The binder covers a surface of a bacterial nucleotidyltransferase domain-containing protein where a short helical stretch presents proline and leucine side chains, flanked by charged residues from a strand, nearby loops and another helix. The binder is an antibody Fv.

Target sequence: MDNIPDSVREVINNYLKSLEAHHIRIRKMVLFGSYVAGKADEWSDIDVALVSDDFEGDWFKDRNRIRRLTLATDNRLSPVPYRPESLLAPDPFFKNILETGIAI

Starting design: VH: QVQLQQSGAEVKKPGSSVKVSCKASGGDFNSFGISWVRQAPGQGLEWMGGIILSSGTINYAQKFQGRVTITADESTSTAYMELSSLRSEDTAVYYCAQLDLRTLALEYWGKGTLVTVSS VL: SYVLTQPPSASGTPGQRVAISCSGSNSKIEKLYAHWYQQLPGAAPKLLIYSNDRRASGVPDRFSGSNSGTSASLAISRLQSEDEADYYCAAVDDLRATIVFGGGTKVTVL

The predicted pose of the binder on its target:
């Protein structure tokens, strides 16, 4: 069983709905960071890797495109955008996320 | 629309190597990947490995690690798969297929190259 | 290692519906994101369904795909004799950055 708080699951579900409504189709979402490590408190970021073909693969553009949706949902959300080919060519950071994170 | 043309059938002896080519046309060679998939007689599909051409990233299935080498030549839009230390159980049809980087599906397939390994 | 499990065979008569399952074995992959390939006798495989439920170009609408968590399904409605083929699911093993095929399902039209 996942020990992710229900309030965090609700934030994640609302975020997915918001992204879909704005034409960002999420192929995969992986929670990582303090909520996965069991060290989260009420101040902790909600770190999520997002995999979507609707991202361009430019760090600044992709994060900026979703910034308003992210803040409108919950200011603890900390998204890291990836394109689908990163699943077959992960950088070391993403590889660790895939190995240790919780897929949603 | 991408088309993949593979090199012709080969007959090889055990212990030798084979290098199969896959020439792509009808697309931007750096906008997709190439996967290699084999099928022994009467058997299922077996992914061997692939290359993502824009990054040059190469991955191999664990079963083939150490025996398979995948390369590409951007100037000729051609990918290659070389399998070394051939055994009779390597007798198979070897396919190349175009990896769509949006979906990670194998969208267009070559017609296959029969490699027969016999003593 | 990640394994995709398919039934080895399925059959139906013309006009019937046949469904083929594809089940992933790895708990780290919570949602299967499957592609389906058709291989007619003597031919190369052909992409049929991608991303669980999207038909490739030129594929008739009697072919459909779906997903329920770690399982995917291919359905063939209004079965025809030319649908007699082998069908393979495939997905990414994102822990190993590799592609995995299911064992294949031989569909027989009776």
């Amino acid at each position: 069983m996942d020990n992710i708080p229900d309030s965090v699951r609700e934030v994640i579900n609302n975020y997915l709905k918001s992204l879909e409504a704005h034409h960002i189709r999420i192929r995969k979402m992986v929670l990582f960071g303090s909520y996965v490590a069991g060290k989260a408190d009420e101040w902790s970021d909600i770190d999520v890797a997002l995999v979507s073909d609707d991202f361009e693969g430019d760090w600044f553009k992709d994060r900026n495109r979703i910034r308003r949706l992210t803040l409108a949902t919950d200011n603890r959300l900390s998204p890291v955008p990836y394109r689908p080919e990163s699943l077959l060519a992960p950088d070391p950071f993403f590889k660790n996320i895939l190995e240790t994170g919780i897929a949603i | 629309q991408v088309q993949l043309q593979q090199s012709g059938a080969e007959v090889k002896k055990p212990g030798s190597s084979v290098k199969v080519s896959c020439k792509a046309s009808g697309g931007d060679f750096n906008s997709f990947g190439i996967s290699w998939v084999r099928q022994a007689p009467g058997q299922g599909l077996e992914w061997m490995g692939g290359i993502i051409l824009s990054s040059g990233t190469i991955n191999y299935a664990q079963k083939f690690q150490g025996r398979v080498t995948i390369t590409a030549d951007e100037s000729t839009s051609t990918a290659y798969m070389e399998l070394s230390s051939l055994r009779s159980e390597d007798t198979a049809v070897y396919y190349c297929a175009q990896l769509d980087l949006r979906t990670l599906a194998l969208e267009y397939w070559g017609k296959g190259t029969l490699v027969t390994v016999s003593s | 290692s990640y394994v995709l499990t398919q039934p080895p065979s399925a059959s139906g008569t013309p006009g019937q519906r046949v469904a083929i399952s594809c089940s992933g074995s790895n708990s780290k992959i919570e949602k299967l994101y499957a592609h389906w390939y058709q291989q007619l006798p003597g031919a190369a495989p052909k992409l049929l369904i991608y991303s669980n439920d999207r038909r490739a170009s030129g594929v008739p609408d009697r072919f459909s795909g779906s997903n329920s968590g770690t399982s995917a399904s291919l359905a063939i409605s209004r079965l025809q004799s030319e649908d007699e083929a082998d069908y393979y699911c495939a997905a990414v093993d994102d822990l190993r950055a590799t592609i995995v095929f299911g064992g294949g399902t031989k569909v027989t039209v009776l």

Nothing here is measured in a laboratory: every structure and outcome is a computational prediction. Antibody residues carry H: for the heavy chain or L: for the light chain, and target residues have no prefix. Numbering runs sequentially along each chain and follows no antibody scheme. Each mutant is made from and compared with the reference, the best design so far, which changes only when a mutant outperforms it.

## Mutant 1

H:Ser55→Glu with L:Tyr33→Leu gives a large predicted loss. In the reference, H:Ser55 in CDR-H2 has no steady contact, while L:Tyr33 in CDR-L1 lies against Arg27. The mutant cannot be placed reliably on the target. Losing an aromatic ring beside arginine could be responsible, as could adding negative charge near Glu85.

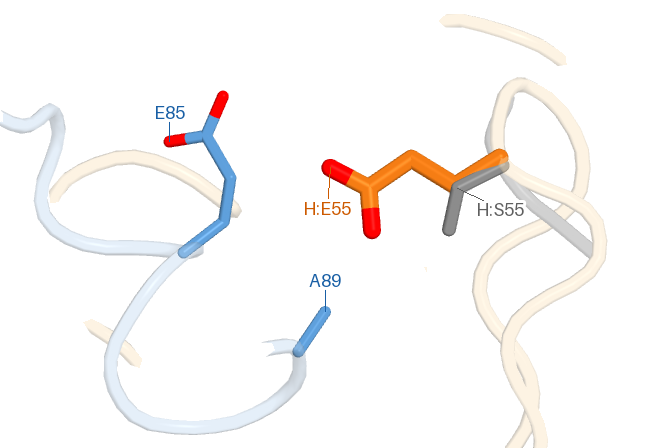
H:Ser55→Glu overlaid on the reference pose, with the old side chain gray, the new one orange, and target residues Glu85 and Ala89 blue. Throughout, dashed lines are the polar contacts of just the one model drawn; the text goes by what most predictions agree on, which may be fewer bonds.

## Mutant 2

With H:Leu101→Trp and H:Leu104→Ile, both in CDR-H3, computed binding goes down sharply. H:Leu101 normally rests on Glu85, and H:Leu104 nestles among Arg27, Pro84, Leu87 and Leu88. No dependable complex emerges, perhaps because tryptophan is too bulky or because isoleucine branches too near the backbone.

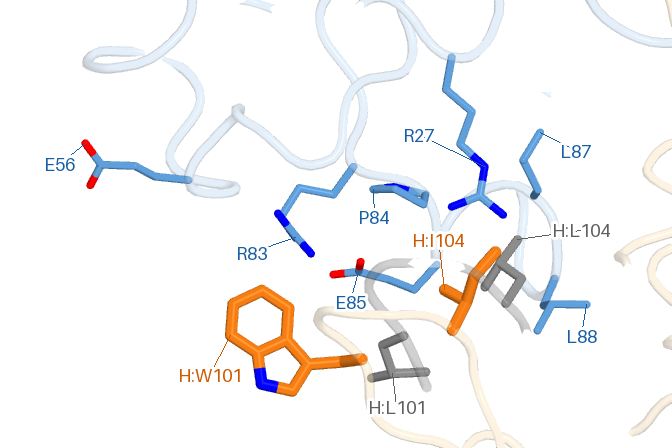
H:Leu101→Trp and H:Leu104→Ile with Arg27, Pro84, Glu85, Leu87 and Leu88.

## Mutant 3

H:Arg102→Lys and L:Ile99→Leu leave predicted affinity about the same. The lysine keeps a positive charge against Asp53, and the leucine in CDR-L3 keeps a hydrophobic contact with Leu88. L:Glu30 parts from Ala103 and L:Val92 from Leu88, with no evident net cost.

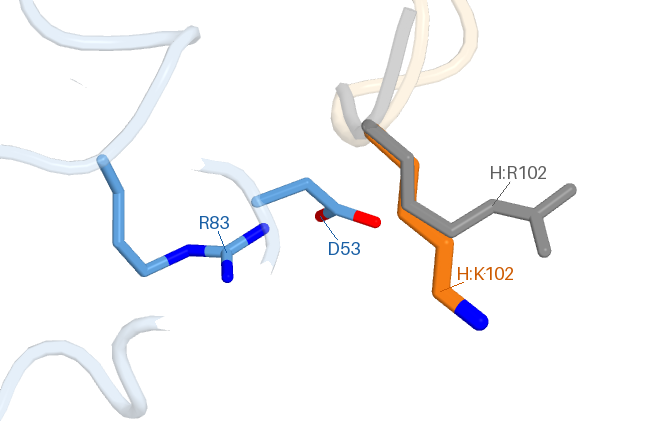
H:Arg102→Lys with Asp53 and Arg83.

## Mutant 4

Combining H:Leu99→Lys with L:Tyr33→Glu makes the modelled interaction far weaker. The original residues meet Leu88 and Arg27 respectively, but the new contacts are uncertain. Glutamate could in principle pair with Arg27, yet any such benefit may be outweighed by losing the ring or placing lysine against hydrophobic Leu88.

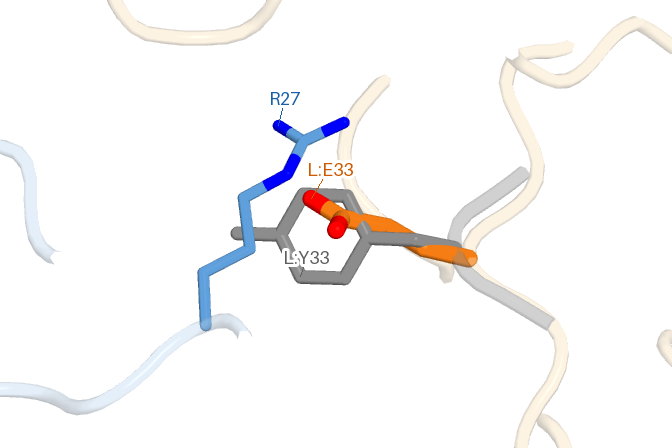
L:Tyr33→Glu beside Arg27, overlaid on the reference pose.

## Mutant 5

The mutant carrying H:Leu101→Ile and H:Arg102→Leu underperforms in silico. The new side chains still reach Glu85 and Asp53 respectively, but H:Leu104 loses contact with Leu88. A shift in the loop may explain the result, as may the removal of positive charge beside Asp53.

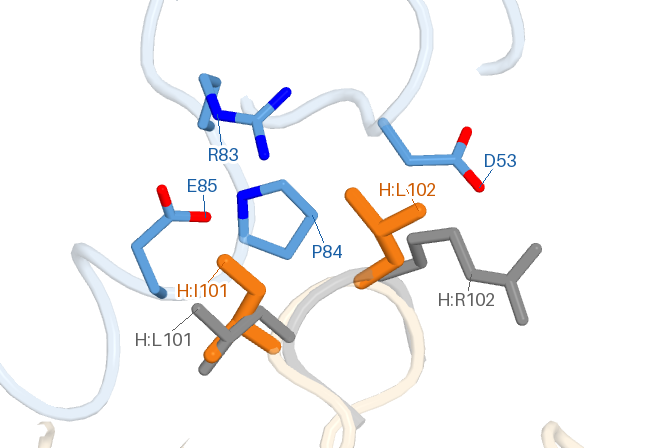
H:Leu101→Ile and H:Arg102→Leu with Asp53, Arg83, Pro84 and Glu85.

## Mutant 6

After H:Arg102→Tyr and H:Leu104→Phe, predicted affinity decreases greatly. Aromatic rings replace the charge beside Asp53 and the leucine beside Leu87 and Leu88, and the binding geometry becomes uncertain. Phenylalanine is hydrophobic too, but may be too broad and flat for this site.

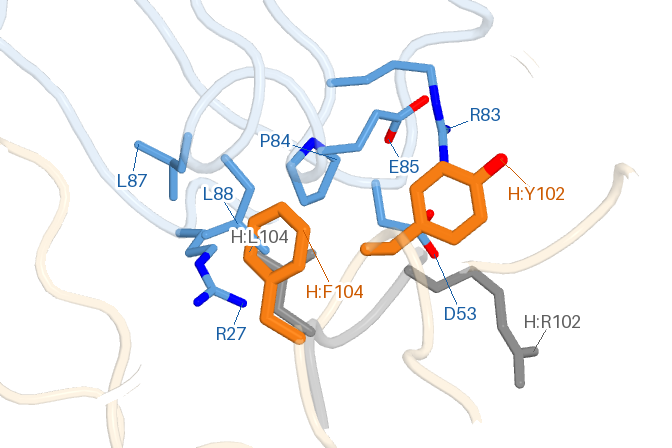
H:Arg102→Tyr and H:Leu104→Phe overlaid on the reference pose, with Arg27, Asp53, Pro84 and Leu88.

## Mutant 7

H:Leu104→Val paired with L:Asp94→Leu brings a large predicted loss. No trustworthy arrangement is found. Valine may be too short to span Pro84, Leu87 and Leu88, and leucine cannot form the salt bridge that L:Asp94 in CDR-L3 makes with target Lys28.

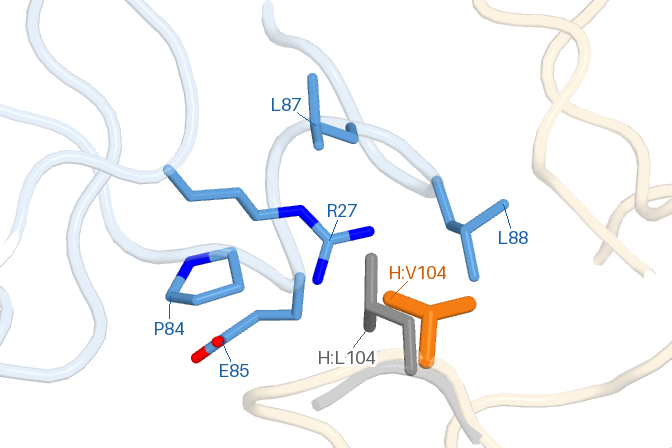
H:Leu104→Val overlaid on the reference pose, with Arg27, Pro84, Leu87 and Leu88.

## Mutant 8

With H:Thr57→Val and L:Leu95→Lys, computed binding is essentially unchanged. Valine, similar in shape to threonine, preserves the CDR-H2 contact with Ala89. The lysine only grazes Leu98 and Glu99, whereas leucine lay against Glu99, so an opposite charge nearby does not guarantee a salt bridge.

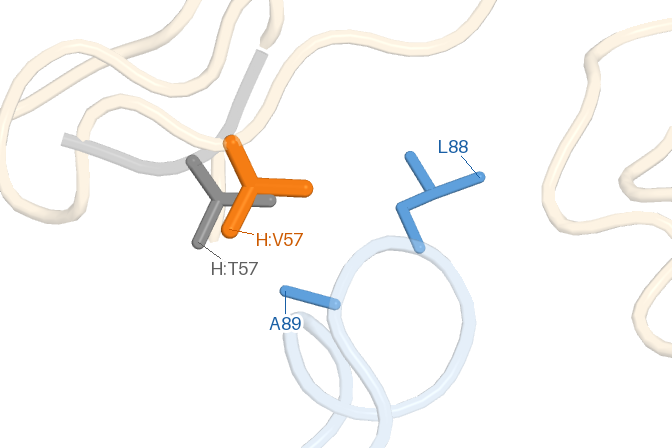
H:Thr57→Val with Leu88 and Ala89.

## Mutant 9

H:Leu101→Thr and H:Leu104→Asn make the modelled interaction much weaker. Threonine scarcely reaches Glu85. Asparagine hydrogen-bonds to the Pro84 backbone and still meets Leu88, but gives up Arg27 and Leu87. Elsewhere, H:Arg102 leaves Asp53 and L:Asp94 gains contact with Leu87. The new hydrogen bond appears insufficient to repay the lost packing.

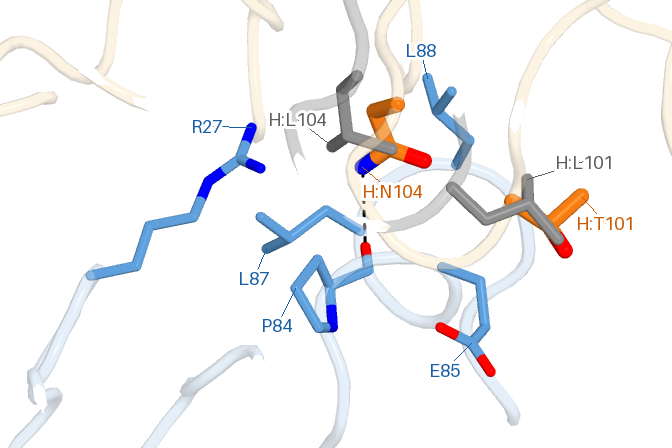
H:Leu101→Thr and H:Leu104→Asn with Arg27, Pro84, Glu85, Leu87 and Leu88.

## Mutant 10

The combination of H:Leu104→Pro and L:Tyr33→Phe underperforms severely in silico. Both original residues touch Arg27, and the mutant yields no reliable structure of the complex. Proline may distort CDR-H3 while covering less of the hydrophobic patch; the effect of removing the tyrosine hydroxyl cannot be separated from this.

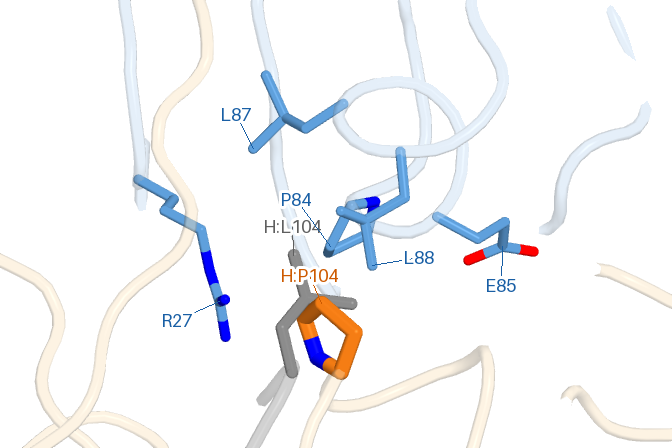
H:Leu104→Pro with Arg27, Pro84, Leu87 and Leu88.

## Mutant 11

When H:Leu99→Phe joins L:Leu95→Phe, computed binding goes down steeply. The leucines contact Leu88 and Glu99 respectively. Where the rings would sit is unresolved, but crowding at either site is plausible.

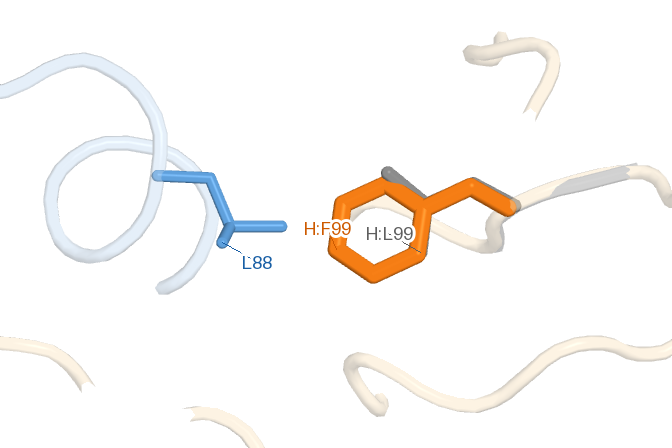
H:Leu99→Phe beside Leu88, overlaid on the reference pose.

## Mutant 12

H:Thr57→Ala with L:Leu95→Ile gives a predicted gain. Alanine touches Ala89 more lightly than threonine does, and isoleucine retains the contact with Glu99, so the contacts do not explain the improvement. Both mutations are carried forward, and this mutant replaces the starting design as the reference.

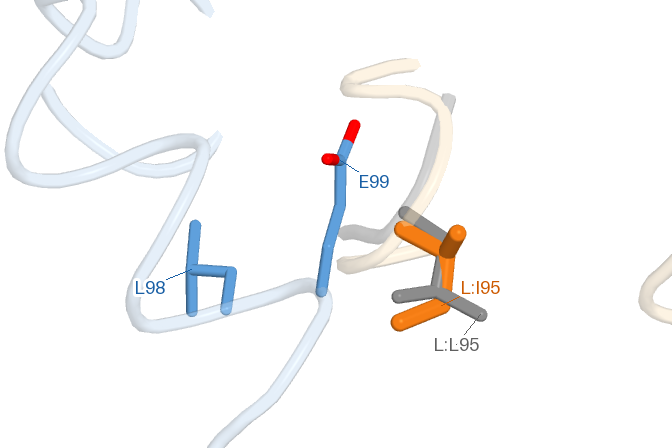
L:Leu95→Ile with Leu98 and Glu99.

## Mutant 13

On adding H:Ser55→Lys and L:Ile29→Asn, predicted affinity increases. Unlike serine, the lysine reaches Glu85 and Ala89, while neither residue at L:29 in CDR-L1 has a steady target contact. H:Arg102 gains a salt bridge with Asp53, though it also nears the like-charged Arg25. L:Lys28 gains a hydrogen bond to the Gly101 backbone, and H:Leu104 loses a contact with Glu85.

A long, positive side chain plausibly suits acidic Glu85, consistent with the loss when glutamate occupies H:55 in mutant 1, although neither mutant isolates this position. Both mutations enter the new reference.

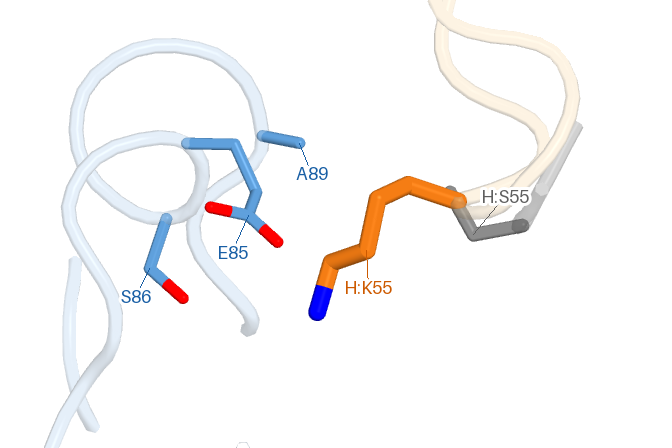
H:Ser55→Lys with Glu85, Ser86 and Ala89.

## Mutant 14

L:Tyr33→Val and L:Ile99→Val weaken the modelled interaction. L:Val33 only brushes Arg27, while L:Val99 still meets Leu88. H:Arg102 loses its Asp53 salt bridge and moves away from Arg25, and H:Leu104 parts from Leu88. The smaller light-chain residues may support CDR-H3 less well.

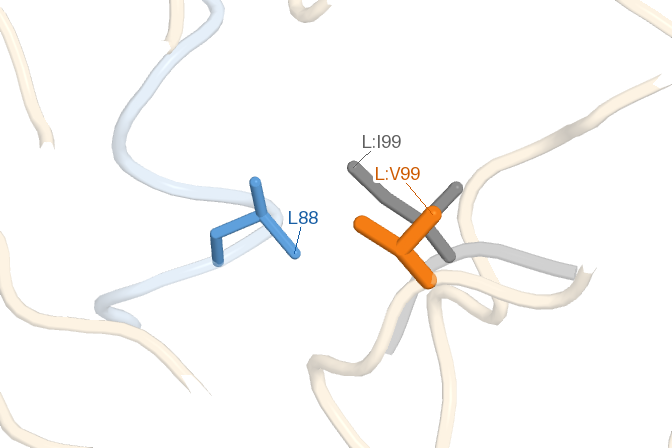
L:Ile99→Val with Leu88.

## Mutant 15

With L:Arg54→Asp and L:Asp94→Trp, the design underperforms in silico. Position L:54 in CDR-L2 has no steady contact in either the reference or the mutant. Tryptophan keeps the aspartate's contacts with target Lys28 and Leu98 and adds Leu87, but forfeits the Lys28 salt bridge. Charge pairing may matter more here than added surface.

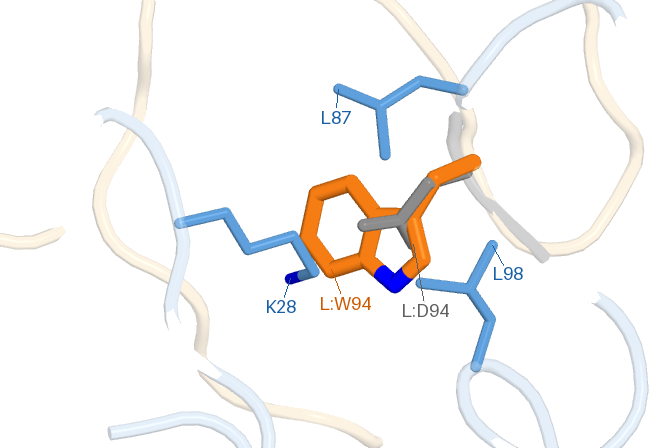
L:Asp94→Trp with target Lys28, Leu87 and Leu98.

## Mutant 16

H:Arg102→Tyr together with H:Leu104→Arg produces a large predicted loss. The new contacts cannot be assigned with confidence. Tyrosine cannot maintain the Asp53 salt bridge, and arginine at H:104 would bring charge into a hydrophobic site already bordered by Arg27.

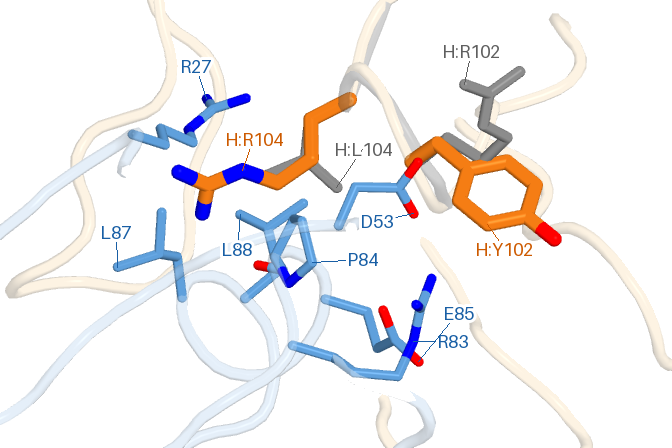
H:Arg102→Tyr and H:Leu104→Arg overlaid on the reference pose, with Arg27, Asp53, Leu87 and Leu88.

## Mutant 17

For H:Ile52→Leu with H:Leu104→Phe, predicted affinity decreases sharply. H:Ile52 in CDR-H2 only skims Glu85 and Leu88 in the reference, whereas H:Leu104 sits snugly in the hydrophobic patch. The mutant has no dependable placement. Phenylalanine, shared with mutant 6, is the likelier cause, though it is never tested alone.

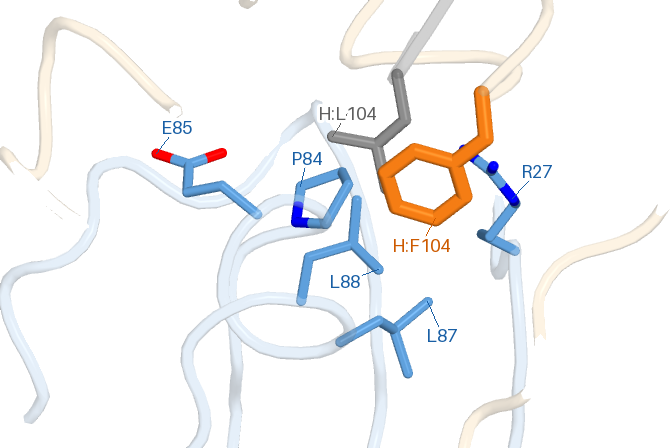
H:Leu104→Phe with Arg27, Pro84, Leu87 and Leu88.

## What the target wants

The best design is mutant 13, which far outperforms the starting design in silico and has a confidently modelled interface. It carries H:Ser55→Lys, H:Thr57→Ala, L:Ile29→Asn and L:Leu95→Ile.

Final design: VH: QVQLQQSGAEVKKPGSSVKVSCKASGGDFNSFGISWVRQAPGQGLEWMGGIILSKGAINYAQKFQGRVTITADESTSTAYMELSSLRSEDTAVYYCAQLDLRTLALEYWGKGTLVTVSS VL: SYVLTQPPSASGTPGQRVAISCSGSNSKNEKLYAHWYQQLPGAAPKLLIYSNDRRASGVPDRFSGSNSGTSASLAISRLQSEDEADYYCAAVDDIRATIVFGGGTKVTVL

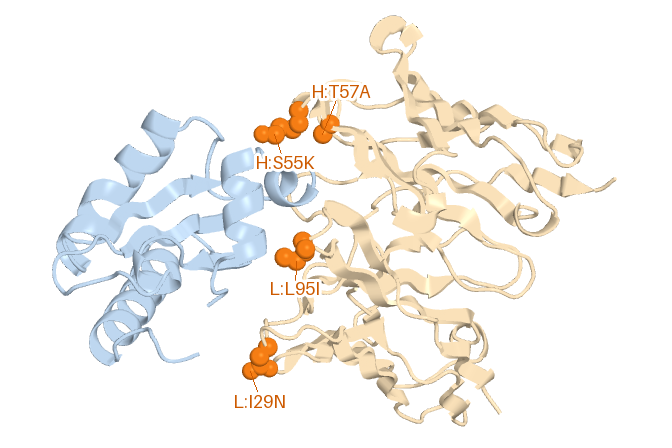
The whole final complex, with the target pale blue, the binder pale orange, and side chains that differ from the start as orange spheres.

The predictions favor an aliphatic core around Leu88, formed by H:Leu99, H:Leu104, L:Val92, L:Ala97 and L:Ile99, where leucine also appears tolerated. Leucine at H:104 seems especially important, since every mutant replacing it suffers a large predicted loss, although each also has a second mutation.

Around this core, they favor tyrosine at L:33 against Arg27, leucine at H:101 against Glu85, a positive residue at H:102 for Asp53, and acidic residues at L:30 and L:94 for target Lys28. Hydrogen bonds involving backbone atoms link H:Asn59 to Leu88, H:Thr103 to Arg27 and L:Lys28 to Gly101.

The predicted gains come from paired changes at the rim: alanine at H:57 with isoleucine at L:95, and lysine at H:55 with asparagine at L:29. The predictions argue against putting aromatic, polar or charged side chains in place of the core leucines, reshaping H:Leu104 even conservatively, and trading a salt bridge for hydrophobic bulk.